# A nanobody against an Erwinia DUF3251 protein, substitution by substitution

The surface this nanobody covers on its target, a DUF3251 domain-containing protein from Erwinia, has two main parts. One is a loop bearing methionine, proline and threonine side chains. The other is a leucine-rich patch of strands beside a short helix.

Target sequence: MLKSQIGDMRLSLSHIESEANGTRAILHFRAAGENTLPAFTARIEWGEMDPTTGKPLQADSQSQAISVADSLLPRSEVTVPLRLSNIAPEQLGYLRVHDVVPQTASPPAATP

Starting nanobody sequence: QVQLQESGGGLVQAGGSLRLSCVASGRISGILYSVWFRQAPGKERKFVAAIKYSRTYYAESVKGRFTISRDNAKNTVHLQMNSLKPEDTAVYYCHSQIDYVDPGYWGKGTQVTVSS

A model of the two together, with the target as the first chain:
Amino acid sequence: MLKSQIGDMRLSLSHIESEANGTRAILHFRAAGENTLPAFTARIEWGEMDPTTGKPLQADSQSQAISVADSLLPRSEVTVPLRLSNIAPEQLGYLRVHDVVPQTASPPAATP
Amino acid sequence: QVQLQESGGGLVQAGGSLRLSCVASGRISGILYSVWFRQAPGKERKFVAAIKYSRTYYAESVKGRFTISRDNAKNTVHLQMNSLKPEDTAVYYCHSQIDYVDPGYWGKGTQVTVSS
Repeated sequence: MLKSQIGDMRLSLSHIESEANGTRAILHFRAAGENTLPAFTARIEWGEMDPTTGKPLQADSQSQAISVADSLLPRSEVTVPLRLSNIAPEQLGYLRVHDVVPQTASPPAATP
Repeated sequence: QVQLQESGGGLVQAGGSLRLSCVASGRISGILYSVWFRQAPGKERKFVAAIKYSRTYYAESVKGRFTISRDNAKNTVHLQMNSLKPEDTAVYYCHSQIDYVDPGYWGKGTQVTVSS
């Protein structure tokens, strides 16, 4: 469960495949509730898991920005194709999404 | 929605062997990787062994004595512990990652006691 300012979402990762410079995959977003969520941007962070601590491996964390241009309807999903640099599928230990921001924020309404 | 259950702990004399098992149940399509940790009374939890795909990792204190393995058909991870020493006495915990995007799961632990 990803909690965010635009609402809660369920995530999954599929179609994880090796490529020359890393891993490609498909990140899926589904709304957790009955509300439509707006288009948004976010950052993803990925890397290896440190087997000695059970936490992300400190030196190898990488991130990139992503954009979801479509609204996310209830009971629907949106997908984001990913290219994760410098990591083989066998090395991938985690992927986190954070800094979720509505993609087009309206200015505050002017007071009459 | 996923539960991990450790088993196979107990009391054993130094030099003996035990085989621990960690069974994952619930809604799972498989296990991405698993780690065994141990915690002696009053001490920090410490890494013992890990398995991801065909790669295995061991703490120096257990190399050559412990073997981690997995049975994907049964969603089970094993820790074979040979040549046990009193310093191996601890509660052993299984930690398994089922999904890249969610936190992993922990078992409740199984006690291993090695007498001299």

Numbering runs sequentially along each chain, not by an antibody scheme. At the start, the binder's Tyr33, in CDR1, and framework residues Phe37 and Phe47 meet the loop, while CDR2 reaches the helix and CDR3 lies against the strands. All structures and effects on binding here are a prediction model's plausible guesses, not measurements. Each step modifies the best design so far, called the parent.

## Step 1: Positions 33 and 99

The first substitutions are tyrosine 33 to serine and aspartate 99 to leucine. Tyr33 rests against the target's Met49, whereas Asp99, in CDR3, has no consistent partner.

By the model, the variant is less likely to bind. It cannot be placed reliably on the target. Losing the ring against Met49 may contribute, but the two effects cannot be separated.

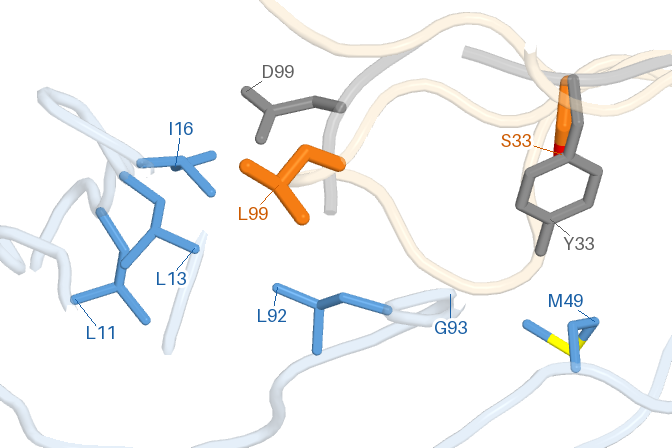
Asp99 to leucine and Tyr33 to serine, overlaid on the parent's pose, with old side chains gray, new ones orange and target residues, including Leu11 and Met49, blue. Only one of the repeated predictions is pictured each time, with dashes for its possible hydrogen bonds; the text counts only contacts that most of the models share.

## Step 2: Positions 52 and 57

In CDR2, lysine 52 changes to glutamate and tyrosine 57 to phenylalanine. Lys52 hydrogen-bonds to the target's backbone at Glu90 and Leu92, and Tyr57 grazes its Pro51.

The result is a predicted loss, with no dependable binding geometry. Glutamate cannot donate hydrogen bonds to backbone carbonyls as lysine does, a plausible cause, although the missing tyrosine hydroxyl could also matter.

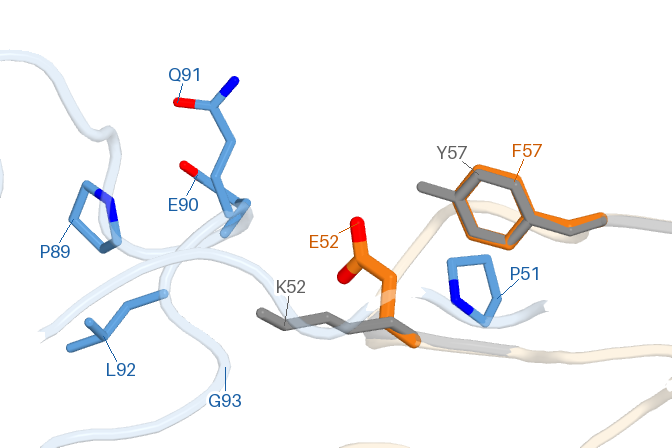
Lys52 to glutamate and Tyr57 to phenylalanine, overlaid on the parent's pose near the target's Pro51, Glu90 and Leu92.

## Step 3: Positions 33, 50 and 100

Tyrosine 33, alanine 50 and tyrosine 100 all change to leucine. Tyr33 contacts the target's Met49, and Ala50, in CDR2, brushes its Pro51. Tyr100, in CDR3, nestles among the target's Leu13, Ile16, Leu92 and Gly93 and makes a backbone-to-backbone hydrogen bond with its Leu95.

The model finds this design less likely to bind and gives it no clear position. Leucine may be too short at 100 or too bulky at 50.

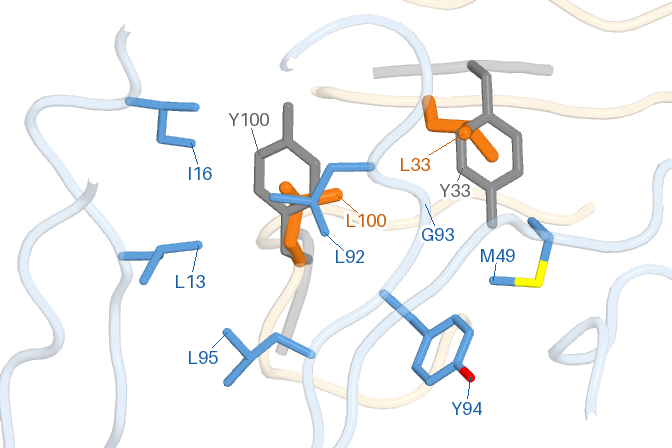
Tyr100 and Tyr33 to leucine, with the target's Leu13, Ile16, Met49 and Leu92.

## Step 4: Positions 100 and 101

This step takes tyrosine 100 to leucine and valine 101 to glycine. Both sit on the target's leucine-rich patch, Val101 against its Leu11.

A predicted loss follows, and the complex is too uncertain to read contacts from. Both substitutions remove nonpolar surface, and glycine may also loosen CDR3.

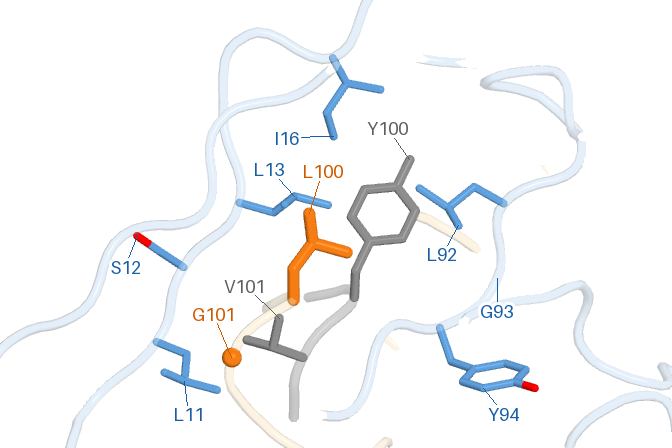
Tyr100 to leucine and Val101 to glycine, overlaid on the parent's pose beside the target's Leu11, Leu13 and Ile16.

## Step 5: Positions 33 and 99

Tyrosine 33, on the target's Met49, changes to arginine, and aspartate 99, without a lasting contact, to glycine.

Predicted binding is about unchanged, so the starting design remains the parent. Arg33 still lies on Met49, probably using the hydrocarbon part of its side chain. The binder's Gln97 gains a hydrogen bond to the target's Gly93 backbone and Val101 reaches the target's Leu95, while Tyr100 leaves Gly93.

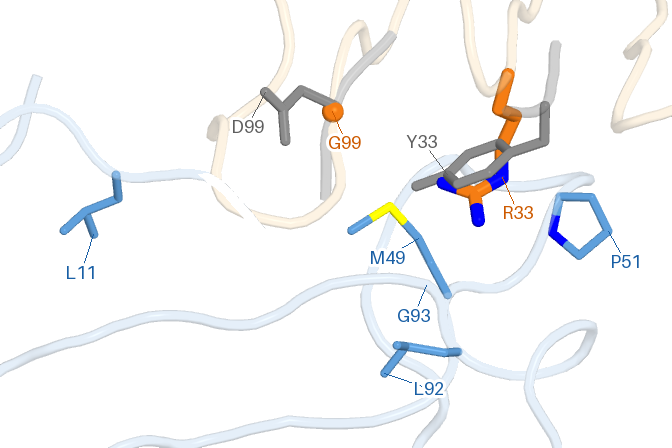
Tyr33 to arginine and Asp99 to glycine, with the target's Met49, Pro51 and Gly93.

## Step 6: Positions 33, 57 and 104

The substitutions are tyrosine 33 to leucine, tyrosine 57 to isoleucine and glycine 104 to proline. The tyrosines respectively contact the target's Met49 and skim its Pro51. Gly104, in CDR3, has no regular partner.

This design is far more likely to bind, by the model, and becomes the parent. Leu33 spans Met49 and Pro51, Pro104 also meets Met49, and Ile57 only skims Pro51. The binder's Val35 now reaches Pro51, and its Gln97 hydrogen-bonds to the target's Gly93 backbone. Fuller nonpolar cover of the loop probably helps, though no single substitution can take the credit.

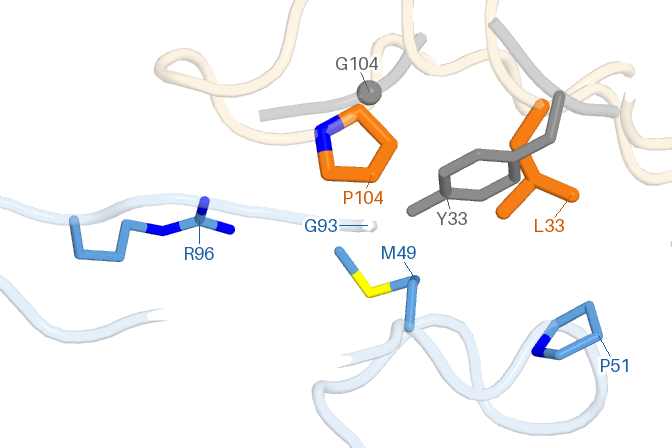
Tyr33 to leucine and Gly104 to proline, with the target's Met49 and Pro51.

## Step 7: Positions 100 and 104

Tyrosine 100 and proline 104 both change to arginine. In this parent, Tyr100 additionally touches the target's Tyr94 and hydrogen-bonds through its backbone to the target's Arg96. Pro104 sits on the target's Met49.

The predicted loss is large. Arg100 keeps the packing and hydrogen-bonds to the target's backbone at Pro89 and Leu92, but Arg104 exchanges Met49 for the target's Gly54. The binder's Val35 and Phe37 lose contacts with the target's Pro51 and Thr52, respectively, suggesting a disturbed fit around the loop.

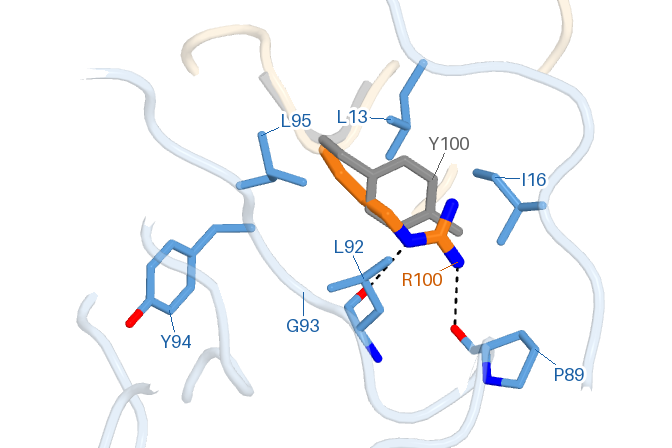
Tyr100 to arginine among the target's Leu13, Ile16, Pro89 and Leu92.

## Step 8: Positions 33, 53 and 104

Here leucine 33 goes to arginine, tyrosine 53 to arginine and proline 104 to glycine. Leu33 and Pro104 share the target's Met49, Leu33 also covers its Pro51, and Tyr53, in CDR2, leans on its Glu90.

Binding becomes less likely, by the model. Arg33 retains only Met49, Arg53 and Gly104 make no stable contacts, and the binder's Val35 and Tyr100 lose some of theirs. Thinner packing around the loop is a reasonable explanation.

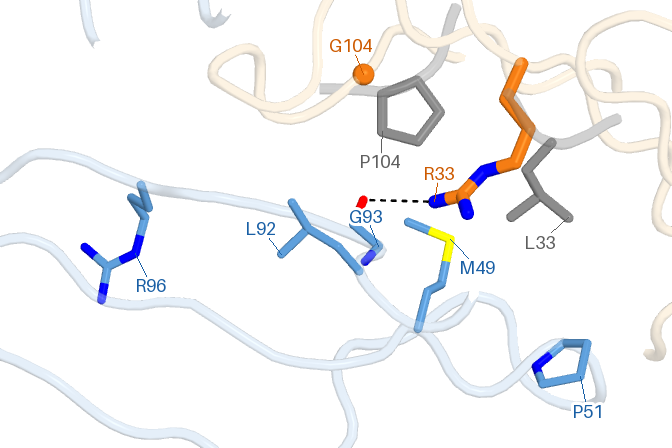
Leu33 to arginine and Pro104 to glycine, with the target's Met49 and Pro51.

## Step 9: Positions 50, 97 and 100

Alanine 50 changes to methionine, glutamine 97 to asparagine and tyrosine 100 to leucine. Ala50 lies just against the target's Pro51, Gln97 hydrogen-bonds to its Gly93 backbone, and Tyr100 covers its leucine-rich patch.

The model predicts a large loss and settles on no convincing complex. Each substitution is suspect: methionine may crowd the loop, while asparagine and leucine may fall short of their partners.

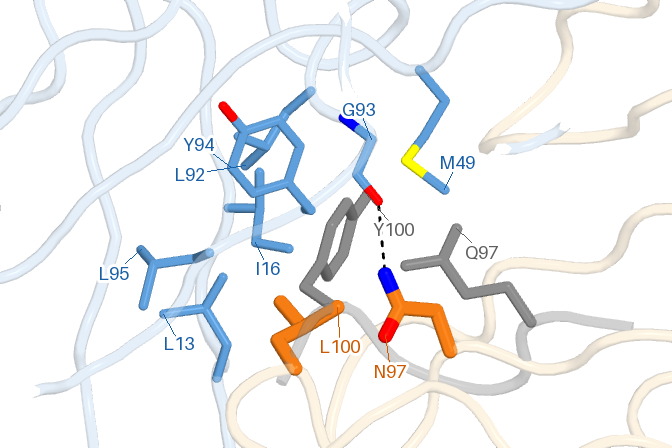
Tyr100 to leucine and Gln97 to asparagine, with the target's Leu13, Ile16 and Gly93.

## Step 10: Positions 53, 100 and 101

This step combines tyrosine 53 to glutamate, tyrosine 100 to phenylalanine and valine 101 to leucine. The old residues contact the target's Glu90, leucine-rich patch and Leu11, respectively.

The variant is far less likely to bind, by the model, and its placement is uncertain. Repulsion between Glu53 and Glu90 is one possibility, but the conservative-looking CDR3 substitutions cannot be cleared.

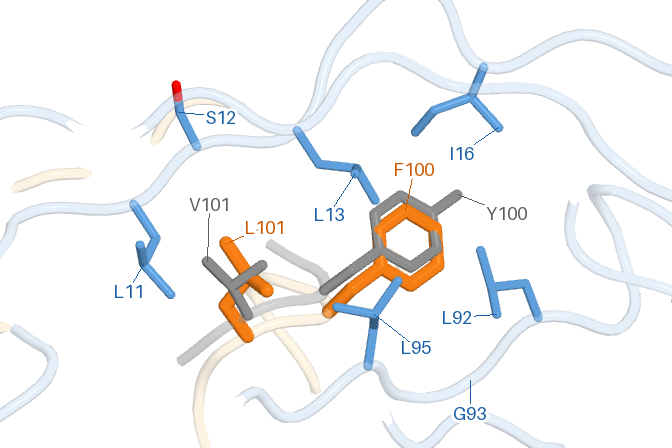
Tyr100 to phenylalanine and Val101 to leucine, with the target's Leu11, Leu13 and Ile16.

## Step 11: Position 34

Serine 34, a CDR1 residue with no persistent target contact, changes to alanine.

The prediction hardly moves, and the parent stays. Ala34 does not engage the target either, so the hydroxyl appears dispensable.

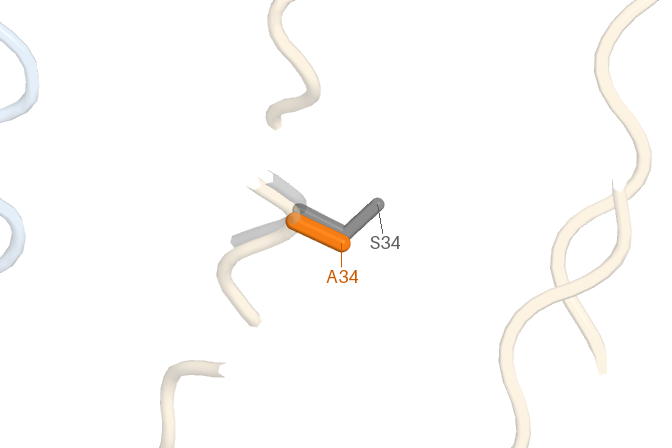
Ser34 to alanine, with no target residue near enough to draw.

## Step 12: Positions 100 and 102

Tyrosine 100, on the leucine-rich patch, changes to arginine, and aspartate 102 to glutamate. In this parent, Asp102 only brushes the target's Met1 and Arg96.

By the model, the design is about as likely to bind as the parent, which is retained. Glu102 remains peripheral. Arg100 preserves tyrosine's packing and backbone bonds and adds a hydrogen bond to the target's Leu92 backbone. A long side chain with a polar tip can apparently stand in for the ring.

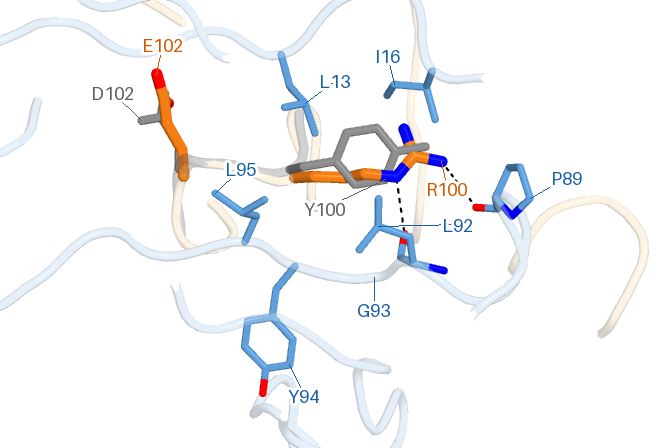
Tyr100 to arginine and Asp102 to glutamate, with the target's Leu13, Leu92 and Leu95.

## Step 13: Position 104

Proline 104, against the target's Met49, changes to arginine on its own.

This brings a predicted loss. Arg104 touches the target's Met49 and Gly54, but the binder's Val35 leaves the target's Pro51 and Tyr100 loses its bond to the target's Arg96. Proline's rigid ring may hold CDR3 in a shape that supports contacts elsewhere, which would also explain part of step 7.

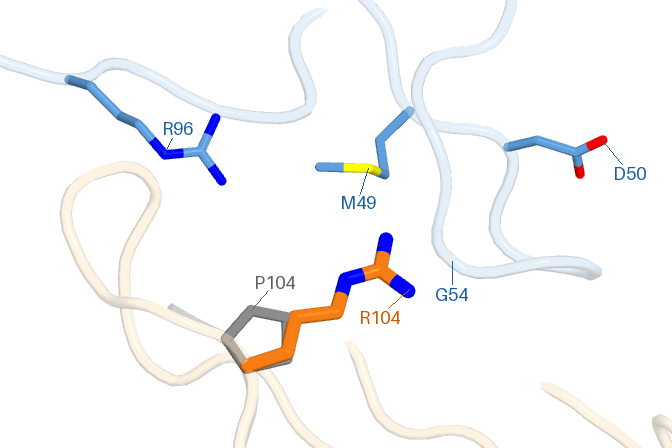
Pro104 to arginine, with the target's Met49, Gly54 and Arg96.

## Step 14: Positions 28 and 53

Isoleucine 28 changes to valine and tyrosine 53 to arginine. Ile28, in CDR1, has no steady partner, while Tyr53 rests on the target's Glu90.

The pair yields a predicted gain and is carried forward. Val28 stays off the target, Arg53 lies against Glu90, and the binder's Ile57 settles onto the target's Pro51. Positive charge beside glutamate is a likely benefit, although it is not isolated here, and Arg53 fails to hold this contact in step 8.

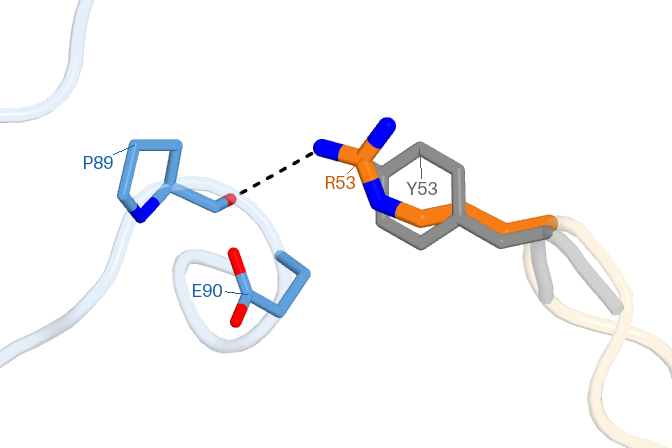
Tyr53 to arginine beside the target's Pro89 and Glu90.

## Step 15: Position 102

Aspartate 102, at the fringe of the target's Met1 and Arg96, changes to glutamate.

There is no appreciable predicted gain or loss, so aspartate stays. Glu102 carries the same charge and makes the same glancing contacts, and its extra length seems to offer nothing.

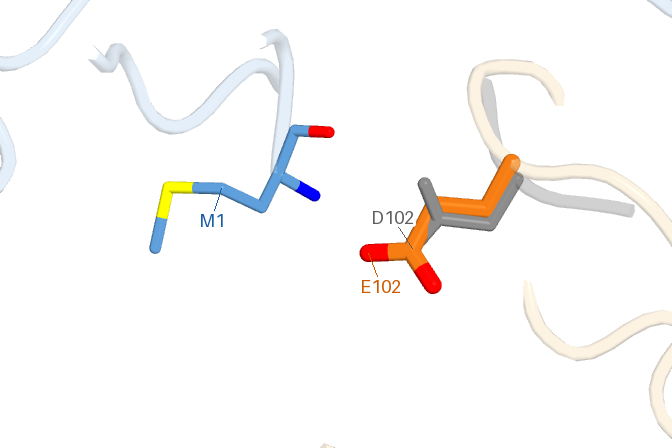
Asp102 to glutamate near the target's Met1.

## Step 16: Position 50

Alanine 50, lightly touching the target's Pro51, changes to leucine.

The model makes this variant far less likely to bind. Leu50 does pack against Pro51, but the binder's Phe37 loses the target's Thr52, and Lys52 loses its bond to the target's Glu90 backbone. The extra bulk probably displaces the loop, so an added contact need not mean a better fit.

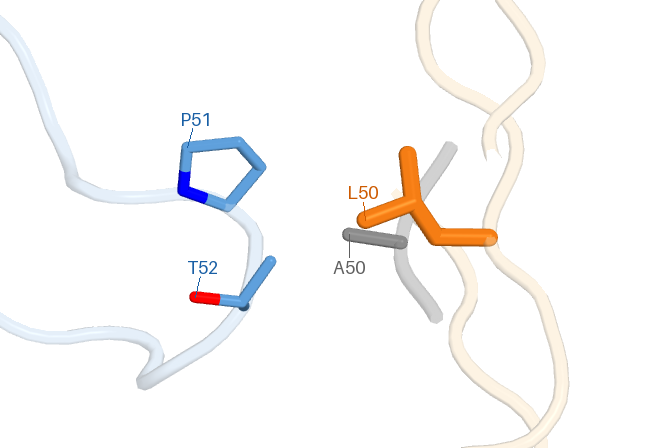
Ala50 to leucine, with the target's Pro51 and Thr52.

## Step 17: Positions 50 and 102

Alanine 50 goes to histidine and aspartate 102 to serine. Both make only faint contacts, Ala50 with the target's Pro51 and Asp102 with its Met1 and Arg96.

The outcome is a predicted loss. His50 presses on Pro51 while the binder's Leu33 loses it, and Arg53 leaves the target's Glu90. Ser102 merely grazes Arg96. Crowding at 50 again fits, though serine may contribute.

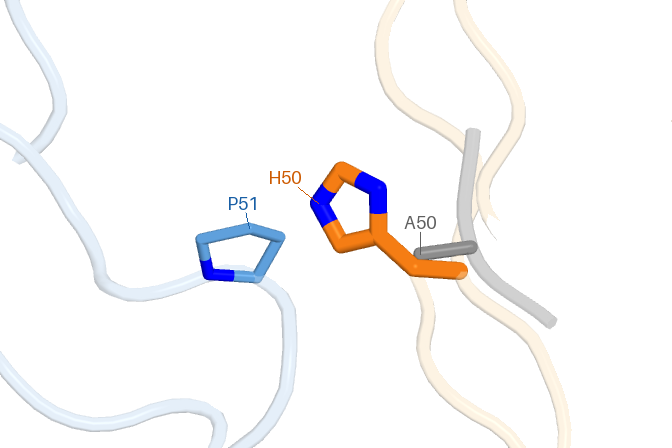
Ala50 to histidine beside the target's Pro51.

## Step 18: Position 57

Isoleucine 57, now resting on the target's Pro51, changes back to tyrosine.

The predicted gain is large, making this the new parent. Tyr57 lies on Pro51, joined by the binder's Ala50 and Lys52. Lys52 trades its hydrogen bond to the target's Glu90 backbone for one to the Met49 backbone, and Phe37 loses the target's Thr52. Aromatic rings stack well on proline, which may seat the loop better. Step 6 may therefore have succeeded despite its isoleucine.

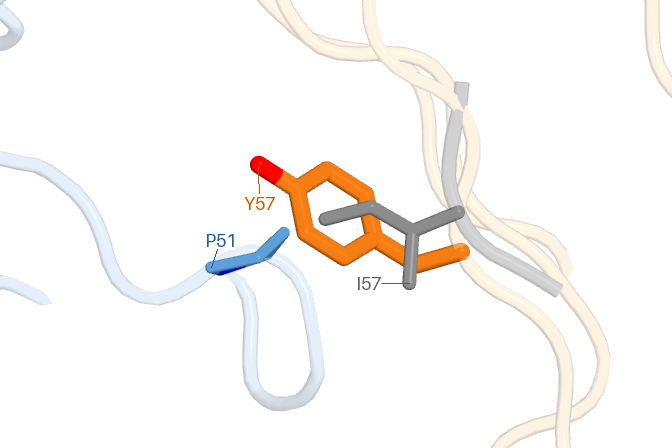
Ile57 to tyrosine beside the target's Pro51.

## Step 19: Positions 32 and 53

Leucine 32 changes to isoleucine and arginine 53 to tyrosine. Leu32, in CDR1, skims the target's Gly93. Arg53 lies on the target's Glu90 and hydrogen-bonds to the target backbone at Pro89, Glu90 and Leu92.

By the model, binding is far less likely. Tyr53 packs against Pro89 and Glu90 and keeps the Pro89 and Leu92 bonds, but not the one to Glu90. Ile32 grazes Leu92, and the binder's Lys52 leaves the target's Pro51. Losing arginine's charge and hydrogen bond probably matters, though Ile32 may share responsibility.

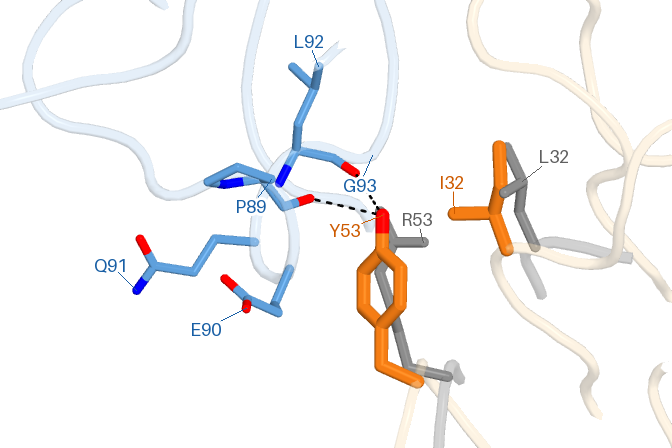
Arg53 to tyrosine and Leu32 to isoleucine, with the target's Pro89, Glu90, Leu92 and Gly93.

## What this target wants from a binder

The best design comes from step 18 and is far more likely to bind than the start, by the model. It carries isoleucine 28 to valine, tyrosine 33 to leucine, tyrosine 53 to arginine and glycine 104 to proline.

Final sequence: QVQLQESGGGLVQAGGSLRLSCVASGRVSGILLSVWFRQAPGKERKFVAAIKRSRTYYAESVKGRFTISRDNAKNTVHLQMNSLKPEDTAVYYCHSQIDYVDPPYWGKGTQVTVSS

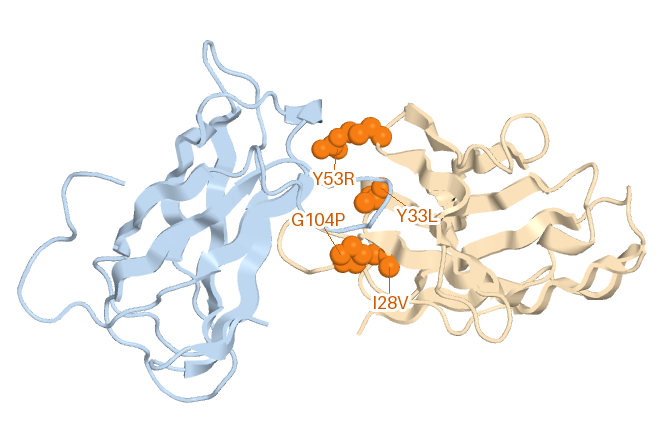
The final complex, with the target pale blue, the binder pale orange and side chains that differ from the start as orange spheres.

The predictions favor a close, largely nonpolar fit around the target's Met49 and Pro51, supplied by the binder's Leu33, small Ala50, aromatic Tyr57 and rigid Pro104. Single substitutions support the last three.

Around the target's helix and adjoining backbone, they favor hydrogen-bond donors: the binder's Gln97 and positively charged Arg53. Its Lys52 finishes in a salt bridge with the target's Glu48. On the leucine-rich patch, they favor keeping the binder's Val101 and a long, polar-tipped residue at 100, either tyrosine or apparently arginine, with its backbone paired to the target's Leu95.

The predictions argue against bulk at binder position 50 and against replacing Pro104. Glutamate at 52 or 53 and leucine at 100 also look unfavorable, although each appears only alongside other substitutions. Conservative substitutions at 34 and 102 make little predicted difference.